# A minibinder against a nuclear transport factor 2 family protein

A tyrosine on a helix near the C-terminus marked the binding site on the target, a nuclear transport factor 2 family protein from Pseudomonadota. Around it lay a largely helical surface of nonpolar, polar and charged side chains. All structures and binding outcomes described here were predicted by computation, and none came from an experiment.

Target sequence: MLTTIQSHSSTPAGLHPAVAPSLAKWHAMIDSQDLGGLGAITHPDVVFRSPIAFSPYHTAAALELALTTVLQVFEDFTYHRQLASDDGLSVVLEFSARVGDKNLKGIDFIRFDKAGKIVDFEVMVRPLSGLQALGAEMGARIGQPLSAYKAKLAQSPMD

Starting binder, 84 residues: SMTKAEKLLREFGKTVREAKKDPKNRPKLVKKLIKISDKILAEGPSMNTLEMLHAKAFSAKIIAPKNPEAAELEKKVFKVIEEN

Computed backbone of the complex, before any changes:
Amino acid sequence: MLTTIQSHSSTPAGLHPAVAPSLAKWHAMIDSQDLGGLGAITHPDVVFRSPIAFSPYHTAAALELALTTVLQVFEDFTYHRQLASDDGLSVVLEFSARVGDKNLKGIDFIRFDKAGKIVDFEVMVRPLSGLQALGAEMGARIGQPLSAYKAKLAQSPMD
Amino acid sequence: SMTKAEKLLREFGKTVREAKKDPKNRPKLVKKLIKISDKILAEGPSMNTLEMLHAKAFSAKIIAPKNPEAAELEKKVFKVIEEN
């Protein structure tokens, strides 16, 4: 089954000047389903907050693994409303998608630093049945490596 | 300054992107990924570098789902993570 991704790119007002180009790159990567440029807009110490587990992941690797995998899981992914915080460094990107026969809505709540690098990436999803379907597919595909990344990094906090 | 392993990881990532864009040469590019991965592993990389190598090897498996060498590459790197 081919995954169709559409983005209705309207740039939210009030973006910090360094954020606007990074957000444009983000939309281009989603539109092309090619996350090869993710590293260029991501801080190496990025924090990823999944909608499934409360404890965050403190690795760019976890973010990359989760995002590349979820592009295989989501069908009919579409962005809708986009909002920016007062300082222009955080954005909320509302999306809809389907996992199997379960429709879901969610947000990508993304914070950038003043160099335009993603430093915090949080995903929230509703309703419960959609979140459960997403969690099952993501867990089956990457649950083991994601758990291993969290455990190893937490035991070696020093760079 | 980048370590040798970090420079090799950049080359690995570029090769994954090249493999995605070039189906005809993809099997050859997967063999190149294996060689780069072996060089990275020989450097005794940090856990952060090793996890990033694994995430990119996982992406290579997605790109080449019927290539057993891509699947074996991903498993090998993950096993090193589990053993450290």

Helix 3 of the binder lay across the site, meeting the target's Glu64, Leu65, Ile142 and Tyr149. Helix 1 reached the loop around the target's Gln33, and helix 4 sat against its Gln144 and Pro145. A script chose the changes, all of them in the binder. Each variant was made from and compared with the template, meaning the best design up to that point.

## The middle of helix 3 and the binder's C-terminal end

With Ser59Gln in helix 3 and Ile81Tyr in helix 4, predicted binding stayed about the same. Ser59 had only grazed the target's Thr68, whereas glutamine lay against it and formed a hydrogen bond. Tyr81 likewise rested on the target's Tyr149 and Lys152, which isoleucine had scarcely reached. Elsewhere, the binder's Lys21 gained a salt bridge to the target's Asp34, and Glu51 gained a hydrogen bond to the target's Thr59 but lost its backbone bond to Tyr149. The binder's His54 also left Pro145. Gains and losses may have cancelled, and neither change was kept.

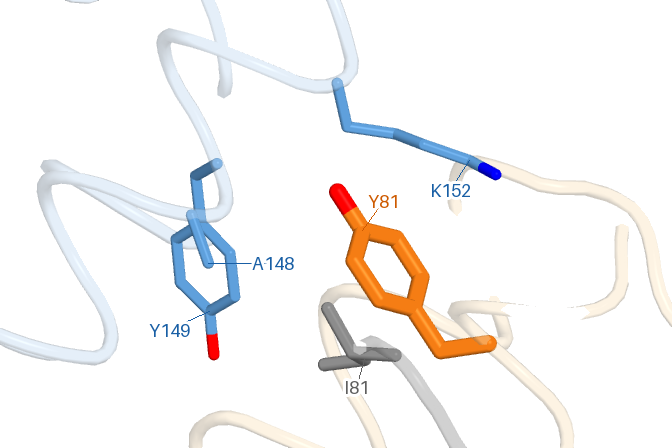
Ile81Tyr beside the target's Ala148, Tyr149 and Lys152, with the old side chain gray, the new one orange and target residues blue. Throughout, dashed lines are the polar contacts of just the one model drawn; the discussion ignores those that don't recur across predictions.

Under Phe58Glu, the modelled interface became much weaker. The phenylalanine, in helix 3, had rested against the target's Leu65 and Ile142, and the variant could not be placed reliably on the target. A carboxylate is costly to bury between hydrocarbon side chains, which probably explained the loss. Phe58 was retained.

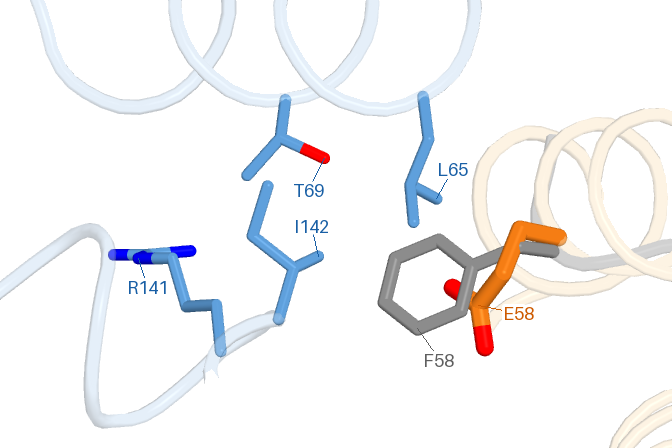
Phe58Glu, superimposed on the template's pose, with the target's Leu65, Thr69, Arg141 and Ile142.

The expected effect of Ser59Met on affinity was detrimental. Methionine made fuller contact with the target's Thr68 than serine had, but the backbone of the binder's Ala55 lost its hydrogen bond to Tyr149. The longer, nonpolar side chain may have shifted the helix without supplying a polar contact in return. The change was discarded.

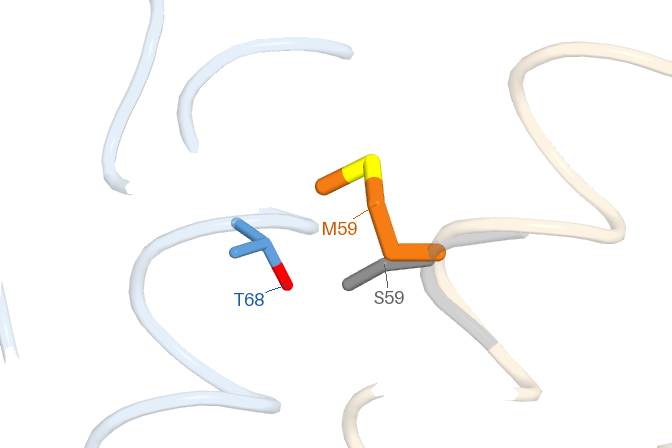
Ser59Met next to the target's Thr68.

The model suggested that Glu82Ala greatly hindered recognition of the target. In helix 4, the glutamate had formed a hydrogen bond with the target's Gln144, which a methyl group cannot do. No dependable bound arrangement emerged, suggesting that this polar contact helped to locate the helix. Glu82 stayed.

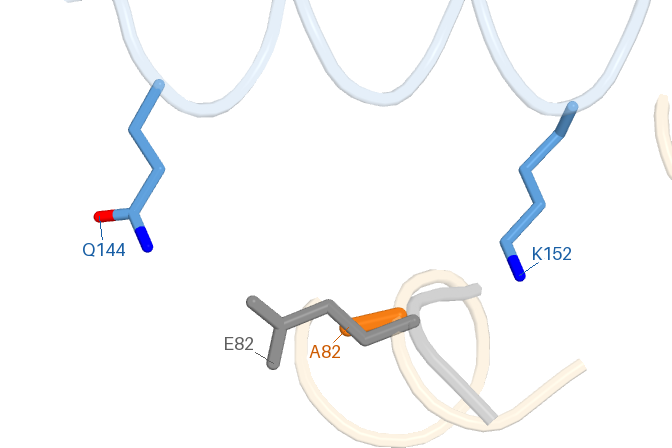
Glu82Ala with the target's Gln144 and Lys152.

With Asn84Met, at the binder's C-terminus just beyond helix 4, predicted binding went up. Asparagine and methionine both made only glancing contact with the target's Lys152, so the contacts did not explain the gain. This variant became the template.

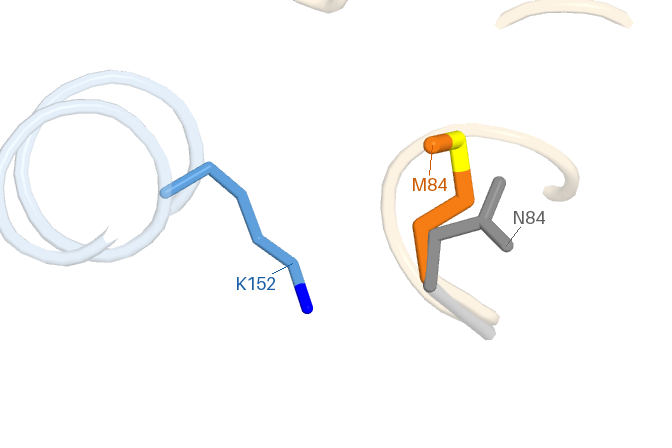
Asn84Met near the target's Lys152.

## Helix 3 and the polar contacts on either side

Under His54Glu in helix 3 together with Glu82Arg in helix 4, the computed interface became far weaker. His54 had lain against the target's Pro145 and Tyr149 and formed a hydrogen bond with the tyrosine. In this template, Glu82 only brushed the target's Gln144 and Lys152. The variant had no trustworthy placement. Losing the histidine ring or bringing a positive charge near Lys152 could each have been responsible, and this pairing could not separate them. Both changes were dropped.

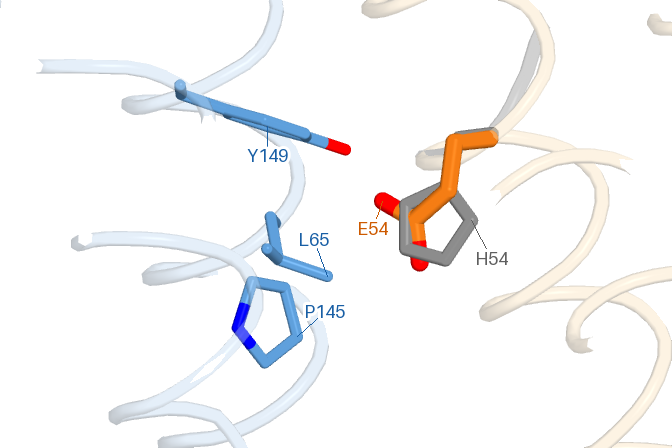
His54Glu, overlaid on the template's pose, with the target's Leu65, Pro145 and Tyr149.

The predicted effect of Met52Lys on affinity was strongly detrimental. The methionine, early in helix 3, had covered the target's Ala60, Ala61 and Glu64. Lysine might seem a natural partner for Glu64, yet the model found no convincing complex. The small nonpolar patch formed by the alanines probably suited a thioether better than a charged amine, and Met52 remained.

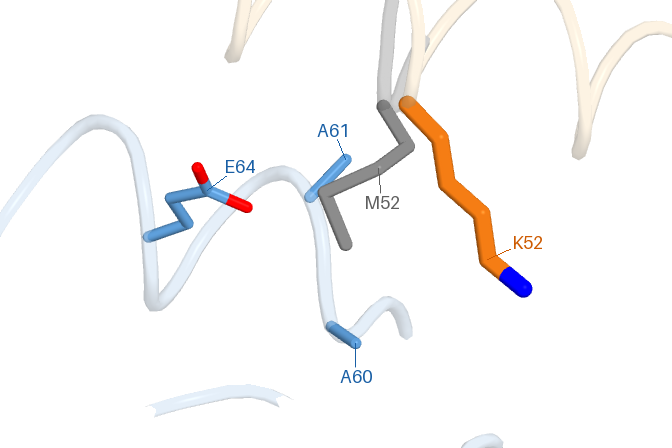
Met52Lys with the target's Ala60, Ala61 and Glu64.

The model suggested that Ser59Leu severely impaired recognition. In this template, the serine formed a hydrogen bond with the target's Thr68. Leucine touched the same threonine but could not bond to its hydroxyl. As with methionine, nonpolar contact seemed a poor substitute for a polar group here, and the change was not adopted.

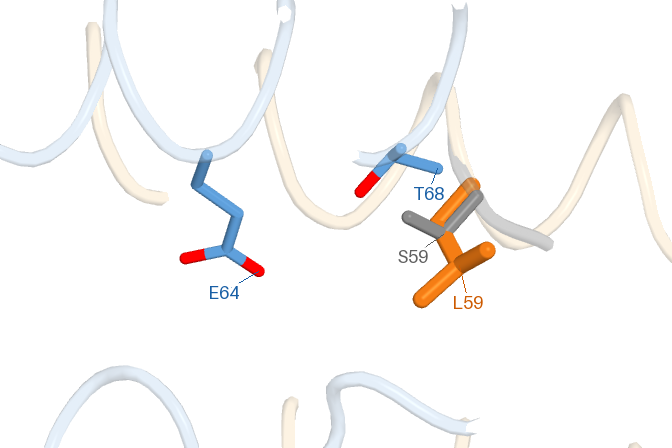
Ser59Leu beside the target's Glu64 and Thr68.

With Lys20Met in helix 1, predicted binding fell sharply. The lysine had donated a hydrogen bond to the backbone of the target's Gln33. Methionine has a similar reach but no donor, and the position of the bound variant was left uncertain. The bond may have tethered helix 1 to the target's loop, and Lys20 was kept.

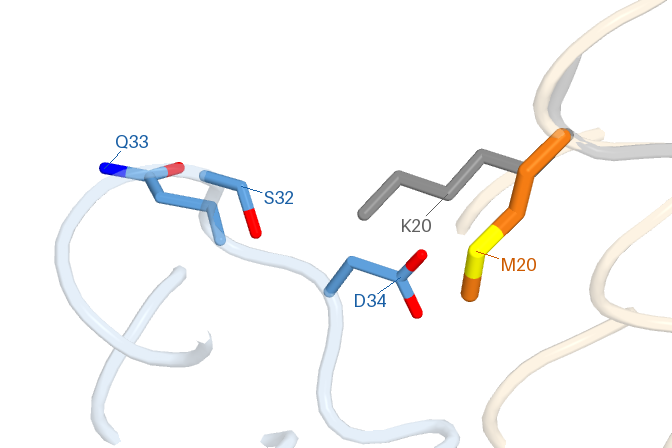
Lys20Met, placed on the template's pose, with the target's Ser32, Gln33 and Asp34.

Under Phe58Tyr and Ser59Arg, adjacent changes in helix 3, the modelled interface became stronger. Tyrosine preserved the ring's contacts with the target's Leu65 and Ile142 and added Thr68. Arginine gave up the serine's hydrogen bond, but stretched along the target's Leu35 and Thr68 and formed a salt bridge with Glu64. The binder's Lys20 also settled against Asp34, and its Ala55 against Glu64. Both side chains offered a nonpolar body with a polar tip, a plausible match for this mixed surface, although neither could be credited alone. The pair was carried into the template.

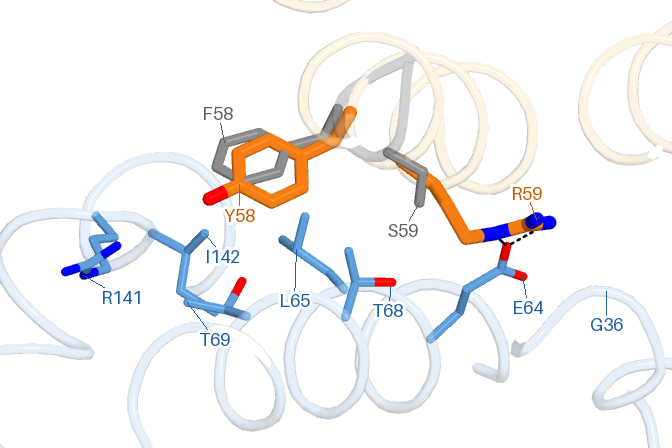
Phe58Tyr and Ser59Arg among the target's Gly36, Glu64, Leu65, Thr68, Thr69, Arg141 and Ile142.

## Helix 3 beside the target's Tyr149

The expected effect of Glu51Trp on affinity was detrimental. The glutamate had leaned on the target's Tyr149, with a hydrogen bond from its own backbone. Tryptophan kept both interactions and also reached the target's Thr59, Lys152 and Leu153. The wider contact did not explain the decline, though the rigid indole may have been too bulky for the space. It was not kept.

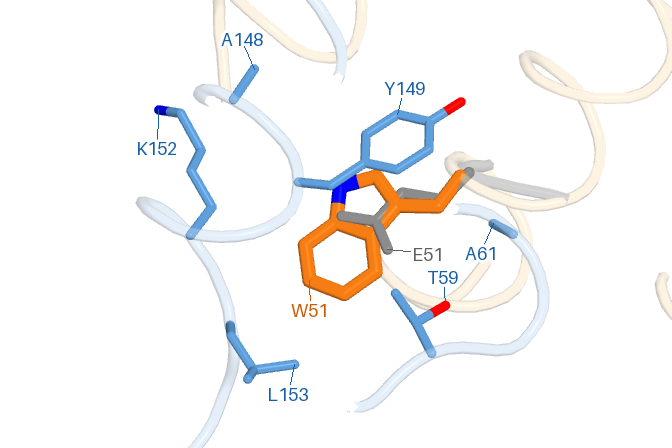
Glu51Trp with the target's Thr59, Ala61, Ala148, Tyr149, Lys152 and Leu153.

The model suggested that Glu51Lys had little effect on recognition. Lysine preserved the glutamate's interactions with the target's Tyr149, lay alongside Lys152 and formed hydrogen bonds to the backbone of both. That the charge could be reversed implied that this position did not depend on being acidic. The template was unchanged.

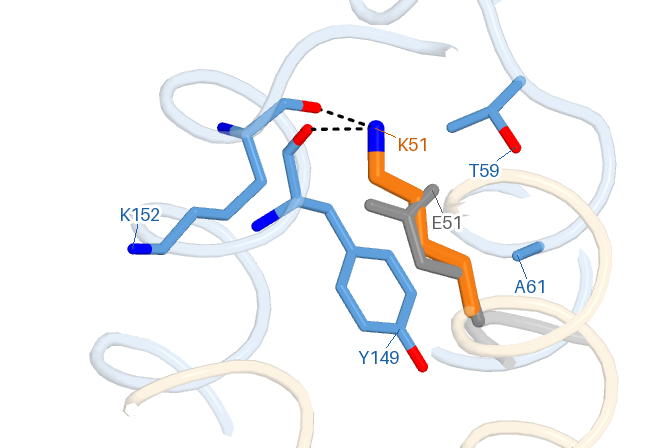
Glu51Lys with the target's Thr59, Ala61, Tyr149 and Lys152.

With Glu51Ile, predicted binding rose. Isoleucine lacked the backbone hydrogen bond seen with glutamate, but nestled against the target's Tyr149 and Leu153. In helix 1, the binder's Arg17 regained a hydrogen bond to the backbone of the target's Gly36, present in the starting design. A compact hydrocarbon probably suited the ring and leucine better than either charge or a large indole. Ile51 joined the template.

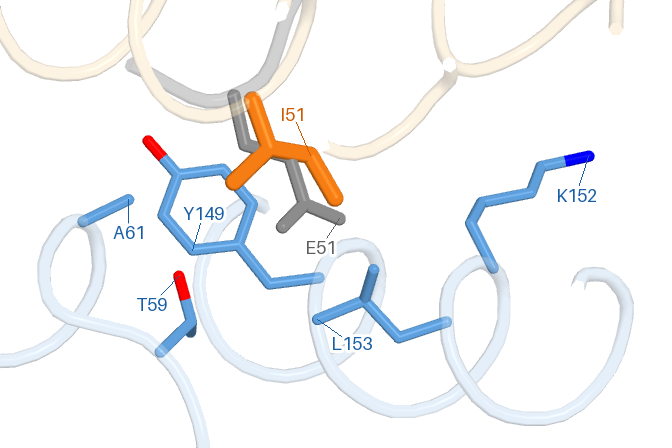
Glu51Ile with the target's Thr59, Ala61, Tyr149, Lys152 and Leu153.

## The helix 4 edge and the centre of the interface

Under Glu82Arg alone, the computed interface became much weaker. In this template, the glutamate formed a hydrogen bond with the target's Gln144, and its backbone formed another with Lys152. The arginine variant could not be positioned with any certainty. Since alanine had also fared badly, loss of the carboxylate seemed the likeliest cause, perhaps compounded by repulsion from Lys152. This change might therefore have sufficed to spoil the earlier pairing with His54Glu. Glu82 was retained.

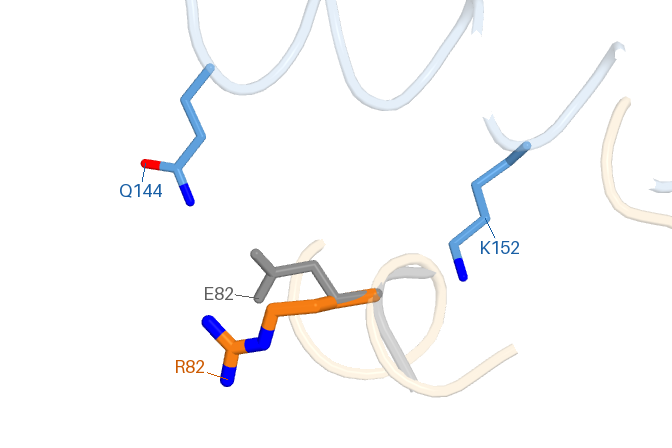
Glu82Arg, superimposed on the template's pose, with the target's Gln144 and Lys152.

The predicted effect of Arg59Met on affinity was severely detrimental. Methionine touched the target's Glu64 and Thr68, but lost the arginine's salt bridge and its reach to Leu35. The binder's Arg17, Lys20 and His54 also lost contacts with Gly36, Asp34 and Pro145, respectively. New contacts, including a hydrogen bond from the binder's Tyr58 to the backbone of Arg141, did not compensate. The result again pointed to a need for a polar group at position 59, and arginine stayed.

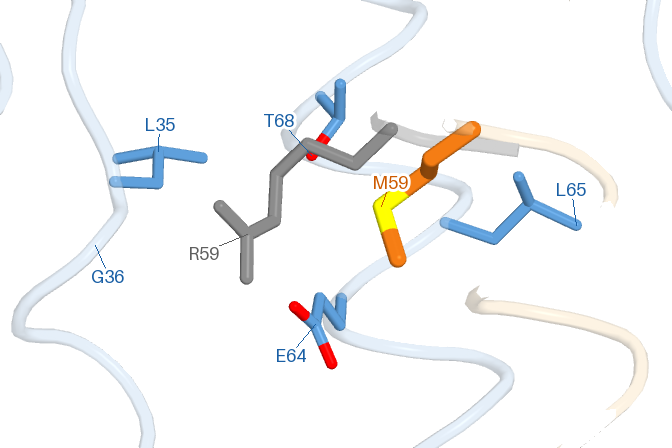
Arg59Met with the target's Leu35, Gly36, Glu64, Leu65 and Thr68.

The model suggested that Tyr58Val greatly weakened recognition. In this template, the tyrosine lay against the target's Leu65, Thr68 and Ile142 and formed a hydrogen bond with Thr69. The shorter valine met only Leu65 and Pro145. The binder's Arg59 also lost its salt bridge and its contact with Leu35, while Ala55 parted from Glu64. Together with the glutamate result, this suggested that position 58 needed the size of a ring as well as nonpolar character. Tyr58 remained.

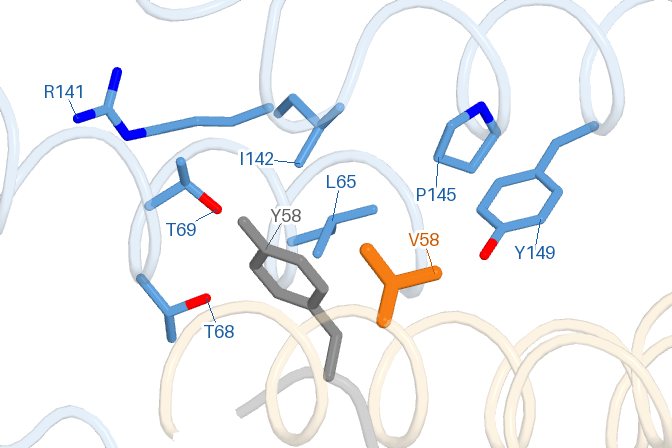
Tyr58Val with the target's Leu65, Thr68, Thr69, Arg141, Ile142, Pro145 and Tyr149.

With Ala55Trp in helix 3, predicted binding dropped steeply. The alanine had fitted against the target's Ala61 and Glu64, with its backbone bonded to Tyr149. No credible complex was obtained with tryptophan, probably because the helix approached the target too closely here to admit an indole. The change was rejected.

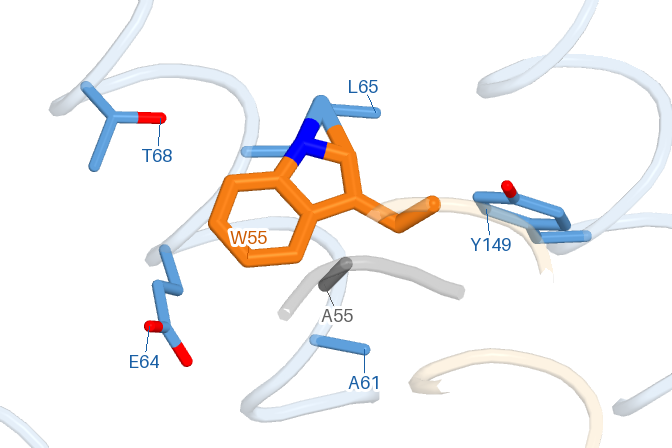
Ala55Trp with the target's Ala61, Glu64, Leu65, Thr68 and Tyr149.

## The complex as a whole

The best design carried Glu51Ile, Phe58Tyr, Ser59Arg and Asn84Met. It was predicted to bind far better than the starting design, and its interface was modelled with confidence.

Sequence of the best design: SMTKAEKLLREFGKTVREAKKDPKNRPKLVKKLIKISDKILAEGPSMNTLIMLHAKAYRAKIIAPKNPEAAELEKKVFKVIEEM

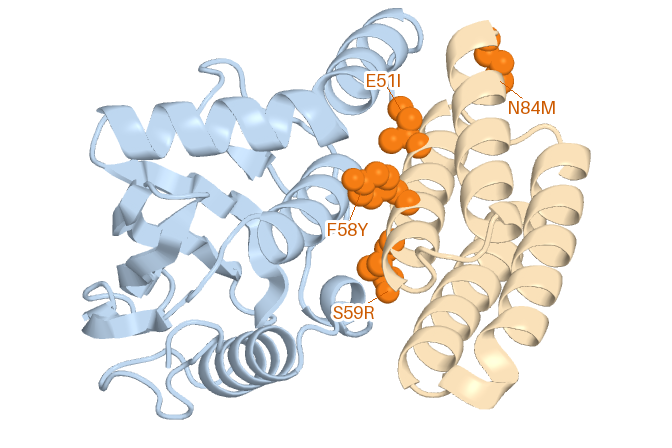
The whole final complex, with the target pale blue, the binder pale orange and side chains that differ from the start shown as orange spheres.

The predictions favored an interface carried by binder helix 3. They called for an aromatic ring at position 58 against the target's Leu65 and Ile142, a small residue at 55, and a compact hydrophobe at 51 against Tyr149 and Leu153. Position 59 suited a polar side chain, with arginine able to join the binder's Lys56 in pairing with the target's Glu64. Methionine was preferred to lysine at 52, and His54 stayed against Tyr149, although it was never changed alone. At the edges, the predictions favored a donor at position 20 for the backbone of the target's Gln33, glutamate at 82 for Gln144 and, for no evident reason, methionine at 84.

They disfavored acidic or small side chains at 58, purely nonpolar ones at 59, tryptophan at 51 or 55, and removal of the polar groups of Lys20 or Glu82. Added contact alone did not reliably improve predicted binding, which seemed to depend more on matching each side chain's size and polarity to the target surface facing it.